The surface this nanobody covered is made of a few strands and two loops, one tipped with a proline and the other carrying a leucine, with a methionine and a glutamate off to one side. It belongs to 50S ribosomal protein L35Ae from an unclassified Candidatus Bathyarchaeota archaeon.

Target sequence: MEAVFIGYRRGPKTQNPREVLIRVRGNPGALIGRKVYWVDPKGRRSVGVIVAKHGCGDVWRARFKRPPPPQLIGSMLQIA

Starting nanobody (VHH): QVQLVESGGGLVQAGGSLRLSCAASGSISSIYWMGWYRQAPGKERELVAAINVGGGGTYYADSVKGRFTISRDNAKNTVYLQMNSLKPEDTAVYYCAAIDYRTAERYWGQGTQVTVSS

The two are predicted to dock like this:
């Protein structure tokens, strides 16, 4: 299952700076708790977890210790 | 399977320029990064530059920033490395590499020699 990395969660006062926004197409069921990952240019994986739905649409929040950098906005992520 | 074919290497004087090309073929639909590594004698292979397939975001090693430019021709599935202001320390075998976003596997080309004389 694939997602598109669309940006970072805005929250200027939050203590949770590692959250990103992802768009998931299709008819996904519950995604909270699912793993999601990105691959850096050196081939290293960084793994995150889907933690919440974001709004009413097809956007979800995922938490990473090392989030994708801005250069990857618009790129694919793999949901495991 | 992914095949990568490099071209454009050679001998050049310091301060000169070269342009490397790498054409990708095979099962390339999930290729995520394409780029260039280099390996000088007695050294480990190091990432030089990479470009994200899709978003176009780029990465450069600090040692080449401002001198090297990576680009991609989507229609030909080809990446280019424009190397300007070459230094003797840029002498190495340059390898094209590709990374699959589904598996994180890395594919390698055969390598092309770049030699920069003083």
């Amino acid at each position: 299952m694939e997602a598109v990395f669309i940006g970072y969660r805005r929250g200027p006062k939050t203590q949770n700076p590692r959250e990103v926004l992802i768009r998931v197409r299709g008819n996904p069921g519950a995604l909270i708790g699912r793993k999601v990952y990105w691959v850096d240019p050196k081939g290293r994986r960084s793994v995150g977890v889907i933690v919440a739905k974001h709004g009413c649409g097809d956007v979800w929040r995922a938490r990473f210790k090392r989030p994708p950098p801005p250069q990857l906005i618009g790129s694919m992520l793999q949901i495991a | 399977q992914v095949q990568l074919v490099e071209s454009g290497g050679g001998l050049v004087q310091a301060g000169g320029s070269l342009r490397l090309s790498c054409a990708a073929s095979g099962s390339i639909s999930s290729i995520y990064w394409m780029g260039w590594y280099r390996q000088a004698p007695g050294k480990e292979r190091e990432l030089v530059a990479a470009i994200n397939v899709g978003g176009g975001g780029t990465y450069y090693a600090d040692s080449v920033k401002g001198r090297f430019t990576i680009s991609r021709d989507n229609a030909k599935n080809t990446v280019y490395l424009q190397m300007n202001s070459l230094k003797p320390e840029d002498t190495a075998v340059y390898y094209c590499a590709a990374i699959d976003y589904r598996t994180a596997e890395r594919y390698w080309g055969q390598g092309t020699q770049v030699t920069v004389s003083s």

All structures and binding changes described here were predicted by a computational model, not observed in experiments. Residues are numbered sequentially along each chain, not by an antibody scheme.

At the start, the binder's W33, L47, Y59 and I99 surrounded target P41. Of the binder's three binding loops, CDR1 laid Y32 against target V39, S75 and M76, CDR2 rested N52 on target L72, and CDR3 reached target E2 with Y101 and R102.

## Candidate 1: I99R

Changing I99 in CDR3 to arginine was predicted to be very harmful. The isoleucine had rested against target P41 and G43, whereas the variant could not be placed on the target with confidence. A long, charged side chain probably fitted poorly against this compact turn, which also carries the positive K42.

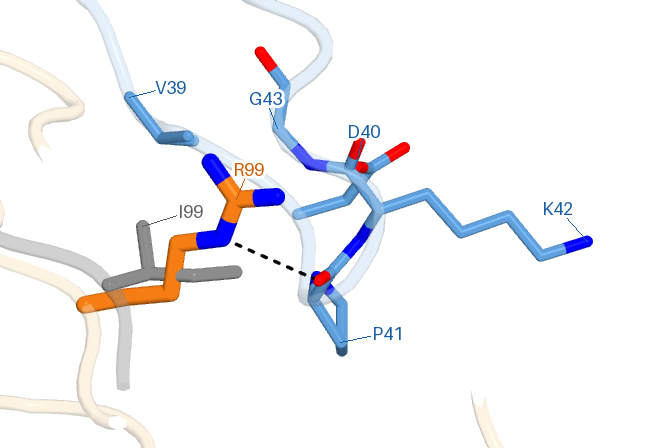
I99R beside target V39 through G43, with the old side chain gray, the new one orange and target residues blue. Throughout, dashed lines are the polar contacts of just the one model drawn; only those that persist from model to model count as bonds in the text.

## Candidate 2: D100G

With D100G in CDR3, predicted binding improved, and this became the best design so far. The aspartate had made no steady contact, and the glycine only grazed target V39, while binder I99 lost its packing against target P41. These contacts do not explain the gain. Removing a charge or freeing the backbone may have let the loop settle more comfortably.

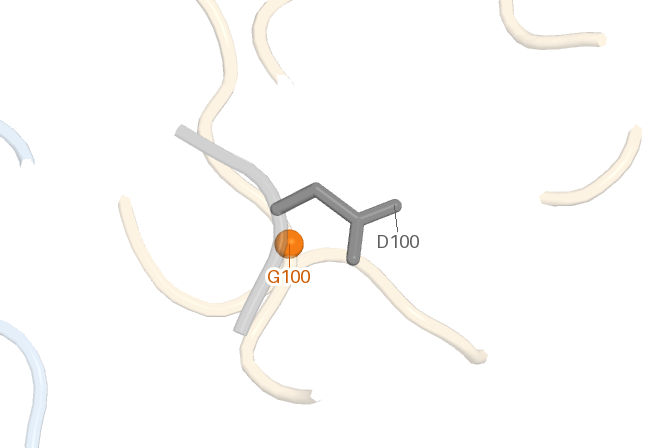
The D100G site, with no target residue close enough to be drawn.

## Candidate 3: Y101F

Y101F, made on top of D100G, left predicted binding essentially unchanged and was not kept. Removing the hydroxyl from this CDR3 ring cost a hydrogen bond to target E2, but the ring still lay against target E2 and M76 and now reached L77 and Q78. Binder Y32 lost touch with target M76. The hydroxyl seemed dispensable, perhaps because broader packing compensated.

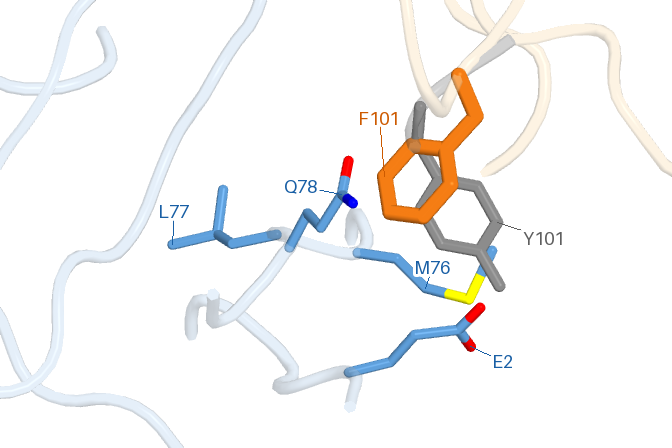
Y101F with target E2, M76, L77 and Q78.

## Candidate 4: G57K

The CDR2 change G57K ranked far worse than the best design so far. Glycine had only brushed target Q71, and with lysine no reliable binding arrangement emerged. A residue with little contact can still matter: glycine takes up minimal room and allows unusual backbone angles, and either property may have been needed here.

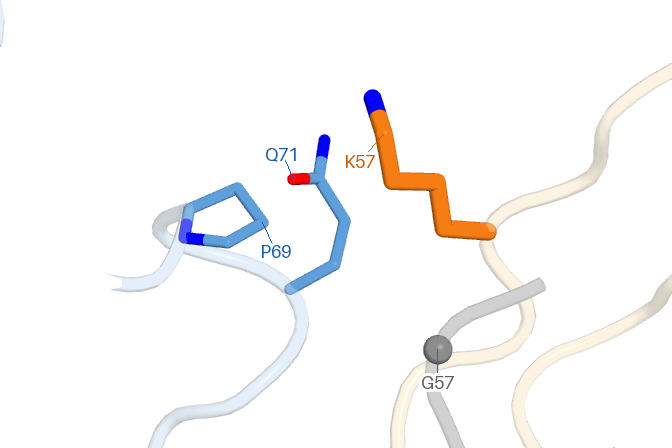
G57K near target P69 and Q71.

## Candidate 5: W33S

W33S in CDR1 was predicted to impair binding severely. The tryptophan had hydrogen-bonded to the backbone of target V39 and D40 and pressed against D40, P41 and L72, bridging both target loops. With serine, the model found no convincing complex. So small a side chain presumably could not replace the broad ring at the center of the interface.

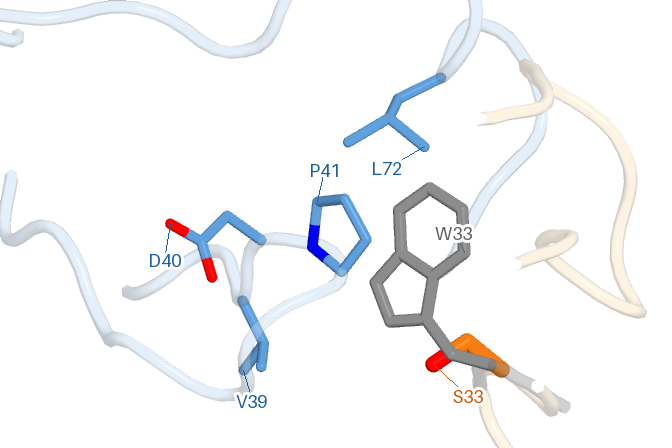
W33S laid onto the earlier design's pose, with target V39, D40, P41 and L72.

## Candidate 6: Y59R

With Y59R in CDR2, the nanobody was predicted to bind much more weakly. Arginine touched target P41, as tyrosine had. In the binder's framework, Y37 gained a hydrogen bond to that proline's backbone, while L47 lost contact with it. Aromatic rings pair well with proline, and a flexible, charged chain was probably a poor substitute.

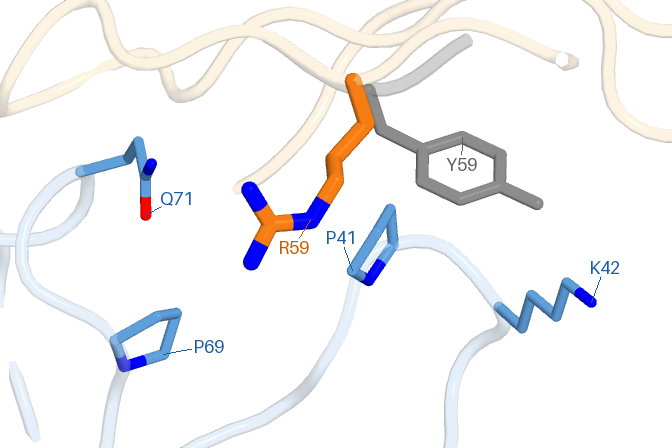
Y59R among target P41, K42, P69 and Q71.

## Candidate 7: G54Y

G54Y in CDR2 was predicted to be harmless, ranking about the same, and was not carried forward. The glycine had scarcely reached target G74, whereas the tyrosine lay against target S75 and M76. There appeared to be room for a ring, although its extra contact may have been offset by a cost to the loop's shape.

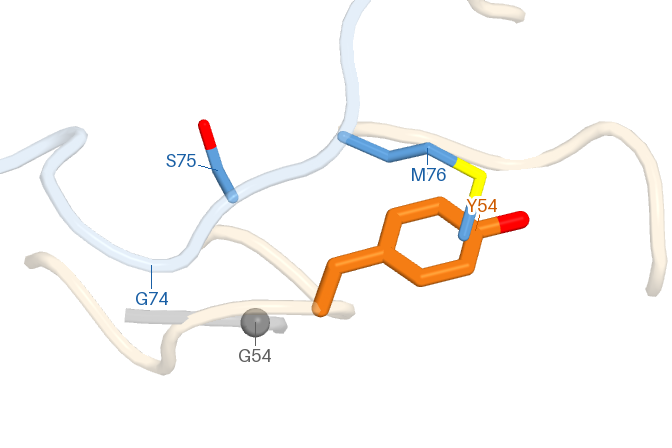
G54Y alongside target G74, S75 and M76.

## Candidate 8: Y59I

Y59I in CDR2 reduced predicted binding. Isoleucine kept the contact with target P41, and binder Y37 and A50 gained contacts there too. However, binder W33 lost its hydrogen bond to target D40, binder R102 its salt bridge to target E2, and binder A104 its packing against target R45. Together with Y59R, this suggested that a nonpolar chain was less damaging than a charged one, but that tyrosine's flat ring fitted better than either.

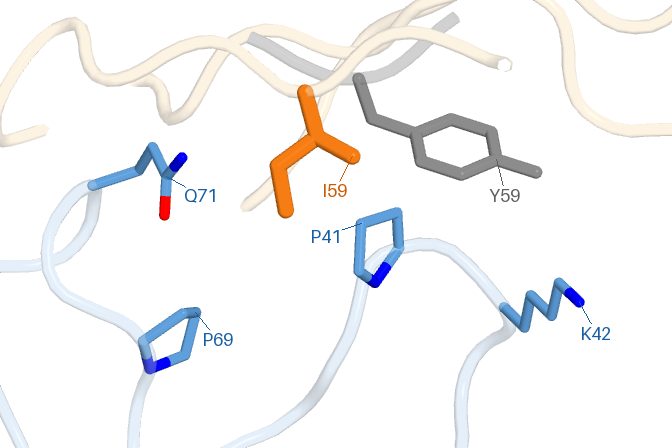
Y59I with target P41, K42, P69 and Q71.

## Candidate 9: N52Y

The candidate carrying N52Y in CDR2 ranked far worse. Tyrosine retained the asparagine's contact with target L72 and added target S75. Meanwhile, binder Y32 lost its hydrogen bond to S75 and its packing against target S75 and M76. The new ring probably crowded a space that its neighbor already occupied.

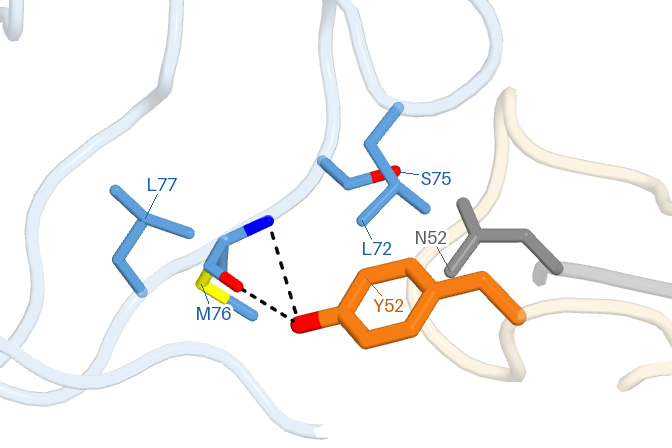
N52Y next to target L72, S75, M76 and L77.

## Candidate 10: Y32M

Y32M in CDR1 was predicted to be helpful and joined D100G in the best design so far. Tyrosine had touched target V39, S75 and M76, hydrogen-bonding to S75 and the M76 backbone. Methionine kept only the V39 contact, and binder N52 came away from target L72. The contacts alone do not account for the result. A flexible, nonpolar chain may have suited the valine better, with no hydroxyl to strip of water.

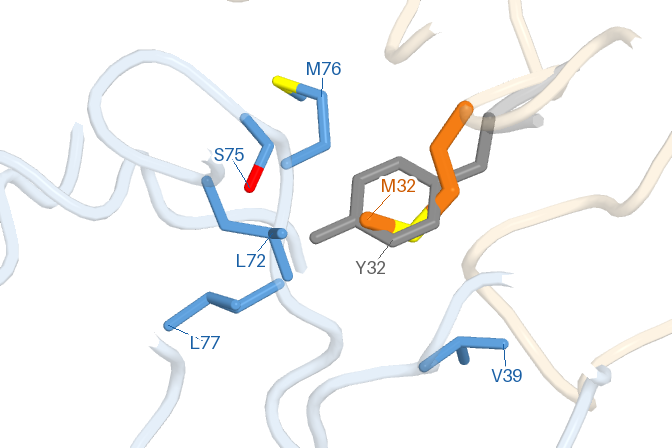
Y32M with target V39, L72, S75, M76 and L77.

## Candidate 11: G55S

Adding G55S in CDR2 gave a design predicted to bind more tightly, and the change was carried forward with Y32M+D100G. Glycine had only skimmed target I73, G74 and S75. Serine hydrogen-bonded to the backbone of target Q71 and nestled against L72 and G74, plausibly anchoring CDR2 with little added bulk.

Nearby, binder N52 regained target L72 and formed a hydrogen bond to target S75, and binder M32 reached target M76. In exchange, binder I99 lost its packing against target G43, and binder Y101 its hydrogen bond to target E2.

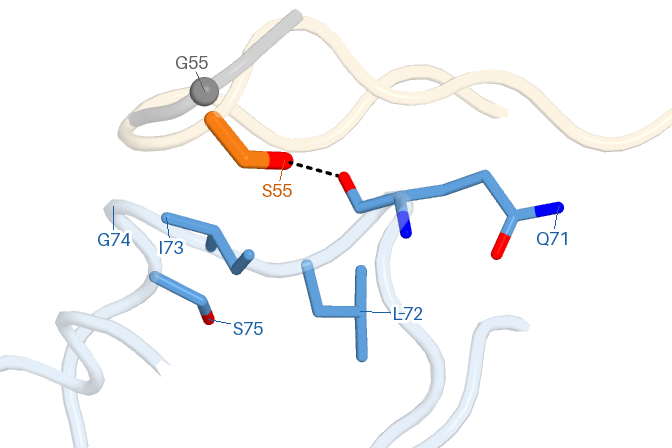
G55S beside the target stretch from Q71 to S75.

## Candidate 12: I99L

I99L in CDR3 ranked worse than the best design so far. By now the isoleucine only lightly touched target V39 through G43. Leucine settled against G43, but binder A104 lost target V39 and binder R102 lost target Q78. At target S75, the hydrogen bond from binder N52 gave way to packing by binder S55. Moving the side chain's branch point may have nudged CDR3 out of position.

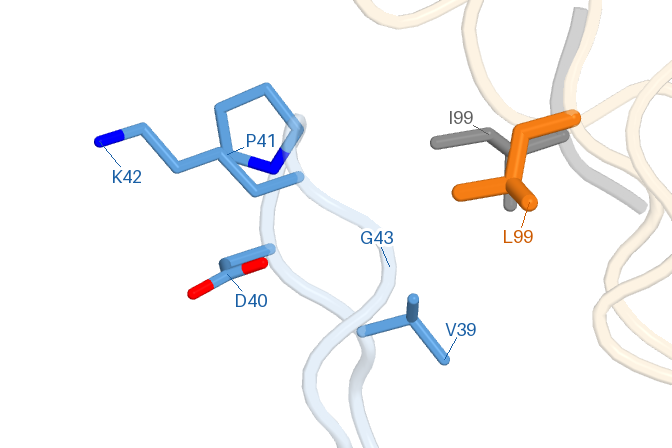
I99L facing target V39 through G43.

## Candidate 13: I31Y

Predicted binding was reduced by I31Y in CDR1. Isoleucine had grazed target M76, and tyrosine found no lasting partner. Binder M32, N52 and R102 also lost interactions with target M76, S75 and Q78, respectively. The larger ring seemed to offer nothing of its own and may have disturbed the residue next door.

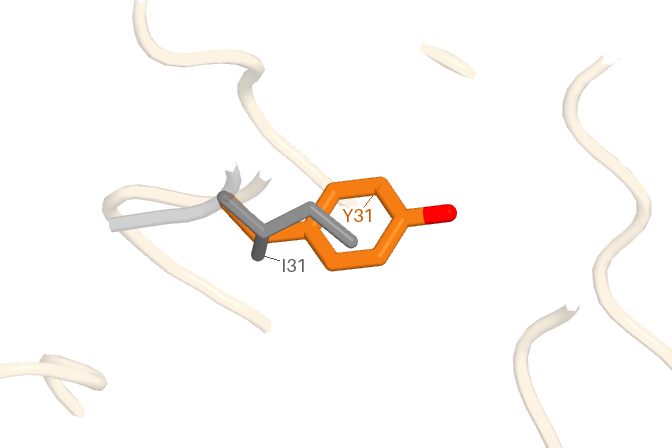
The I31Y site, where no target residue is near enough to be shown.

## Candidate 14: Y101R

Y101R in CDR3 was predicted to be harmful. Tyrosine had covered target E2, M76 and Q78. Arginine kept the first two and formed a salt bridge with E2, but left Q78, and the same neighboring interactions disappeared as with I31Y. Exposed salt bridges often yield little because water competes for both charges. Since phenylalanine had been tolerated earlier, a ring probably mattered more here than charge pairing.

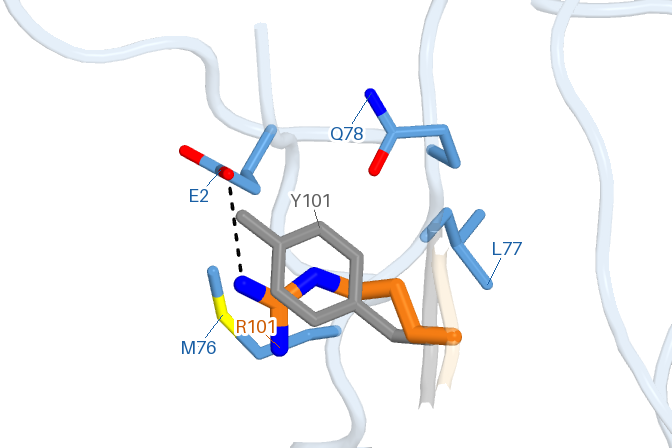
Y101R with target E2, M76, L77 and Q78.

## Candidate 15: R102T

The CDR3 change R102T was predicted to impair binding. Arginine, originally paired with target E2, lay against target Q78 in the best design so far, while threonine made no steady contact. Binder I99 regained target G43, but binder M32 and A104 both lost target V39, and binder N52 lost its hydrogen bond to target S75. Threonine may simply have been too short to reach the surface.

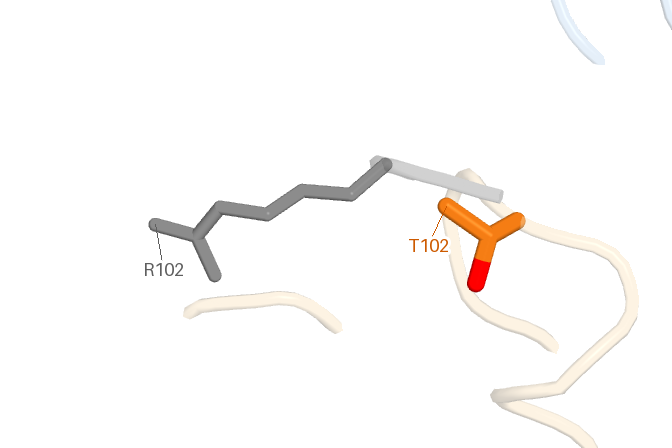
R102T with the old binder laid onto the new pose and no target residue close enough to be drawn.

## Candidate 16: I99D

I99D in CDR3 sharply reduced predicted binding. Isoleucine had lightly touched target V39 through G43, and with aspartate the model could not settle on a placement. A negative charge near target D40 could be unfavorable, but arginine had also ranked far worse. The simpler inference was that this site tolerated neither charge.

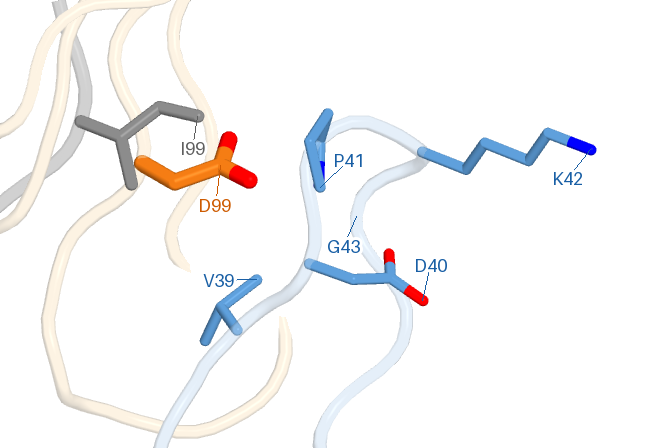
I99D near target V39, D40, P41, K42 and G43.

## Candidate 17: R102Y

With R102Y in CDR3, the design was predicted to bind more weakly. Tyrosine preserved the contact with target Q78, and binder Y101 gained hydrogen bonds to the backbone of target M1 and E2, but binder A104 left target V39 and R45. Reach alone therefore seemed insufficient, and arginine's charge or flexibility may have mattered. The hydrogen bond from binder N52 to target S75 vanished again, a loss shared by too many different changes to explain this one specifically.

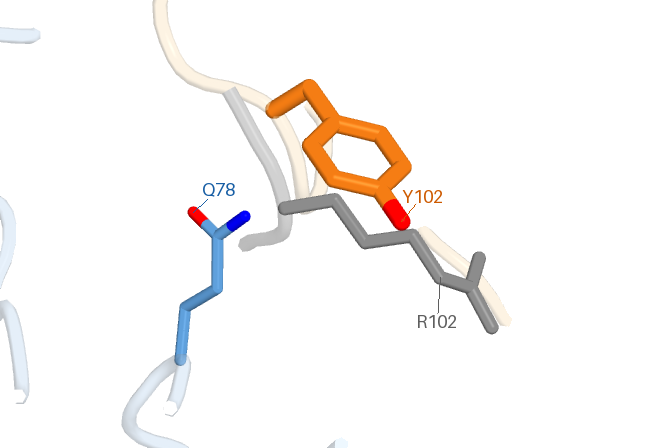
R102Y beside target Q78.

## The final design

The best design overall was candidate 11, Y32M+G55S+D100G, which ranked far better than the start and had a confidently predicted interface.

Final sequence: QVQLVESGGGLVQAGGSLRLSCAASGSISSIMWMGWYRQAPGKERELVAAINVGSGGTYYADSVKGRFTISRDNAKNTVYLQMNSLKPEDTAVYYCAAIGYRTAERYWGQGTQVTVSS

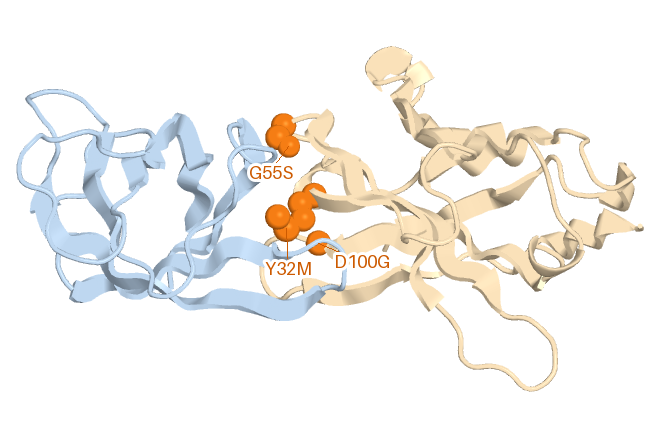
The whole final complex, with the target pale blue, the binder pale orange and the side chains that differ from the start as orange spheres.

## What this target wants

The predictions favor an aromatic and nonpolar cradle around target P41, built from binder W33, L47 and Y59, with W33 also bonding to the target backbone and reaching target L72. Beside it, isoleucine was preferred at binder position 99, even over leucine. Binder A104, against target V39 and R45, and binder R106, bonded to the backbone of target K42, completed this side, though like L47 they were never varied.

Along target Q71 to M76, the predictions favor modest or flexible binder side chains: methionine at 32 for nonpolar packing, and asparagine at 52 and serine at 55 for hydrogen bonds. Toward target E2 and Q78, they favor an aromatic ring at binder position 101 and arginine at 102. Glycine was preferred at binder positions 57 and 100 despite making almost no contact.

In the binder, the predictions argue against charge at 99, lysine at 57, loss of the rings at 33, 59 or 101, and a bulky tyrosine at 31 or 52. They also caution against judging a change by its own new contacts, since several such gains came with losses elsewhere in the interface.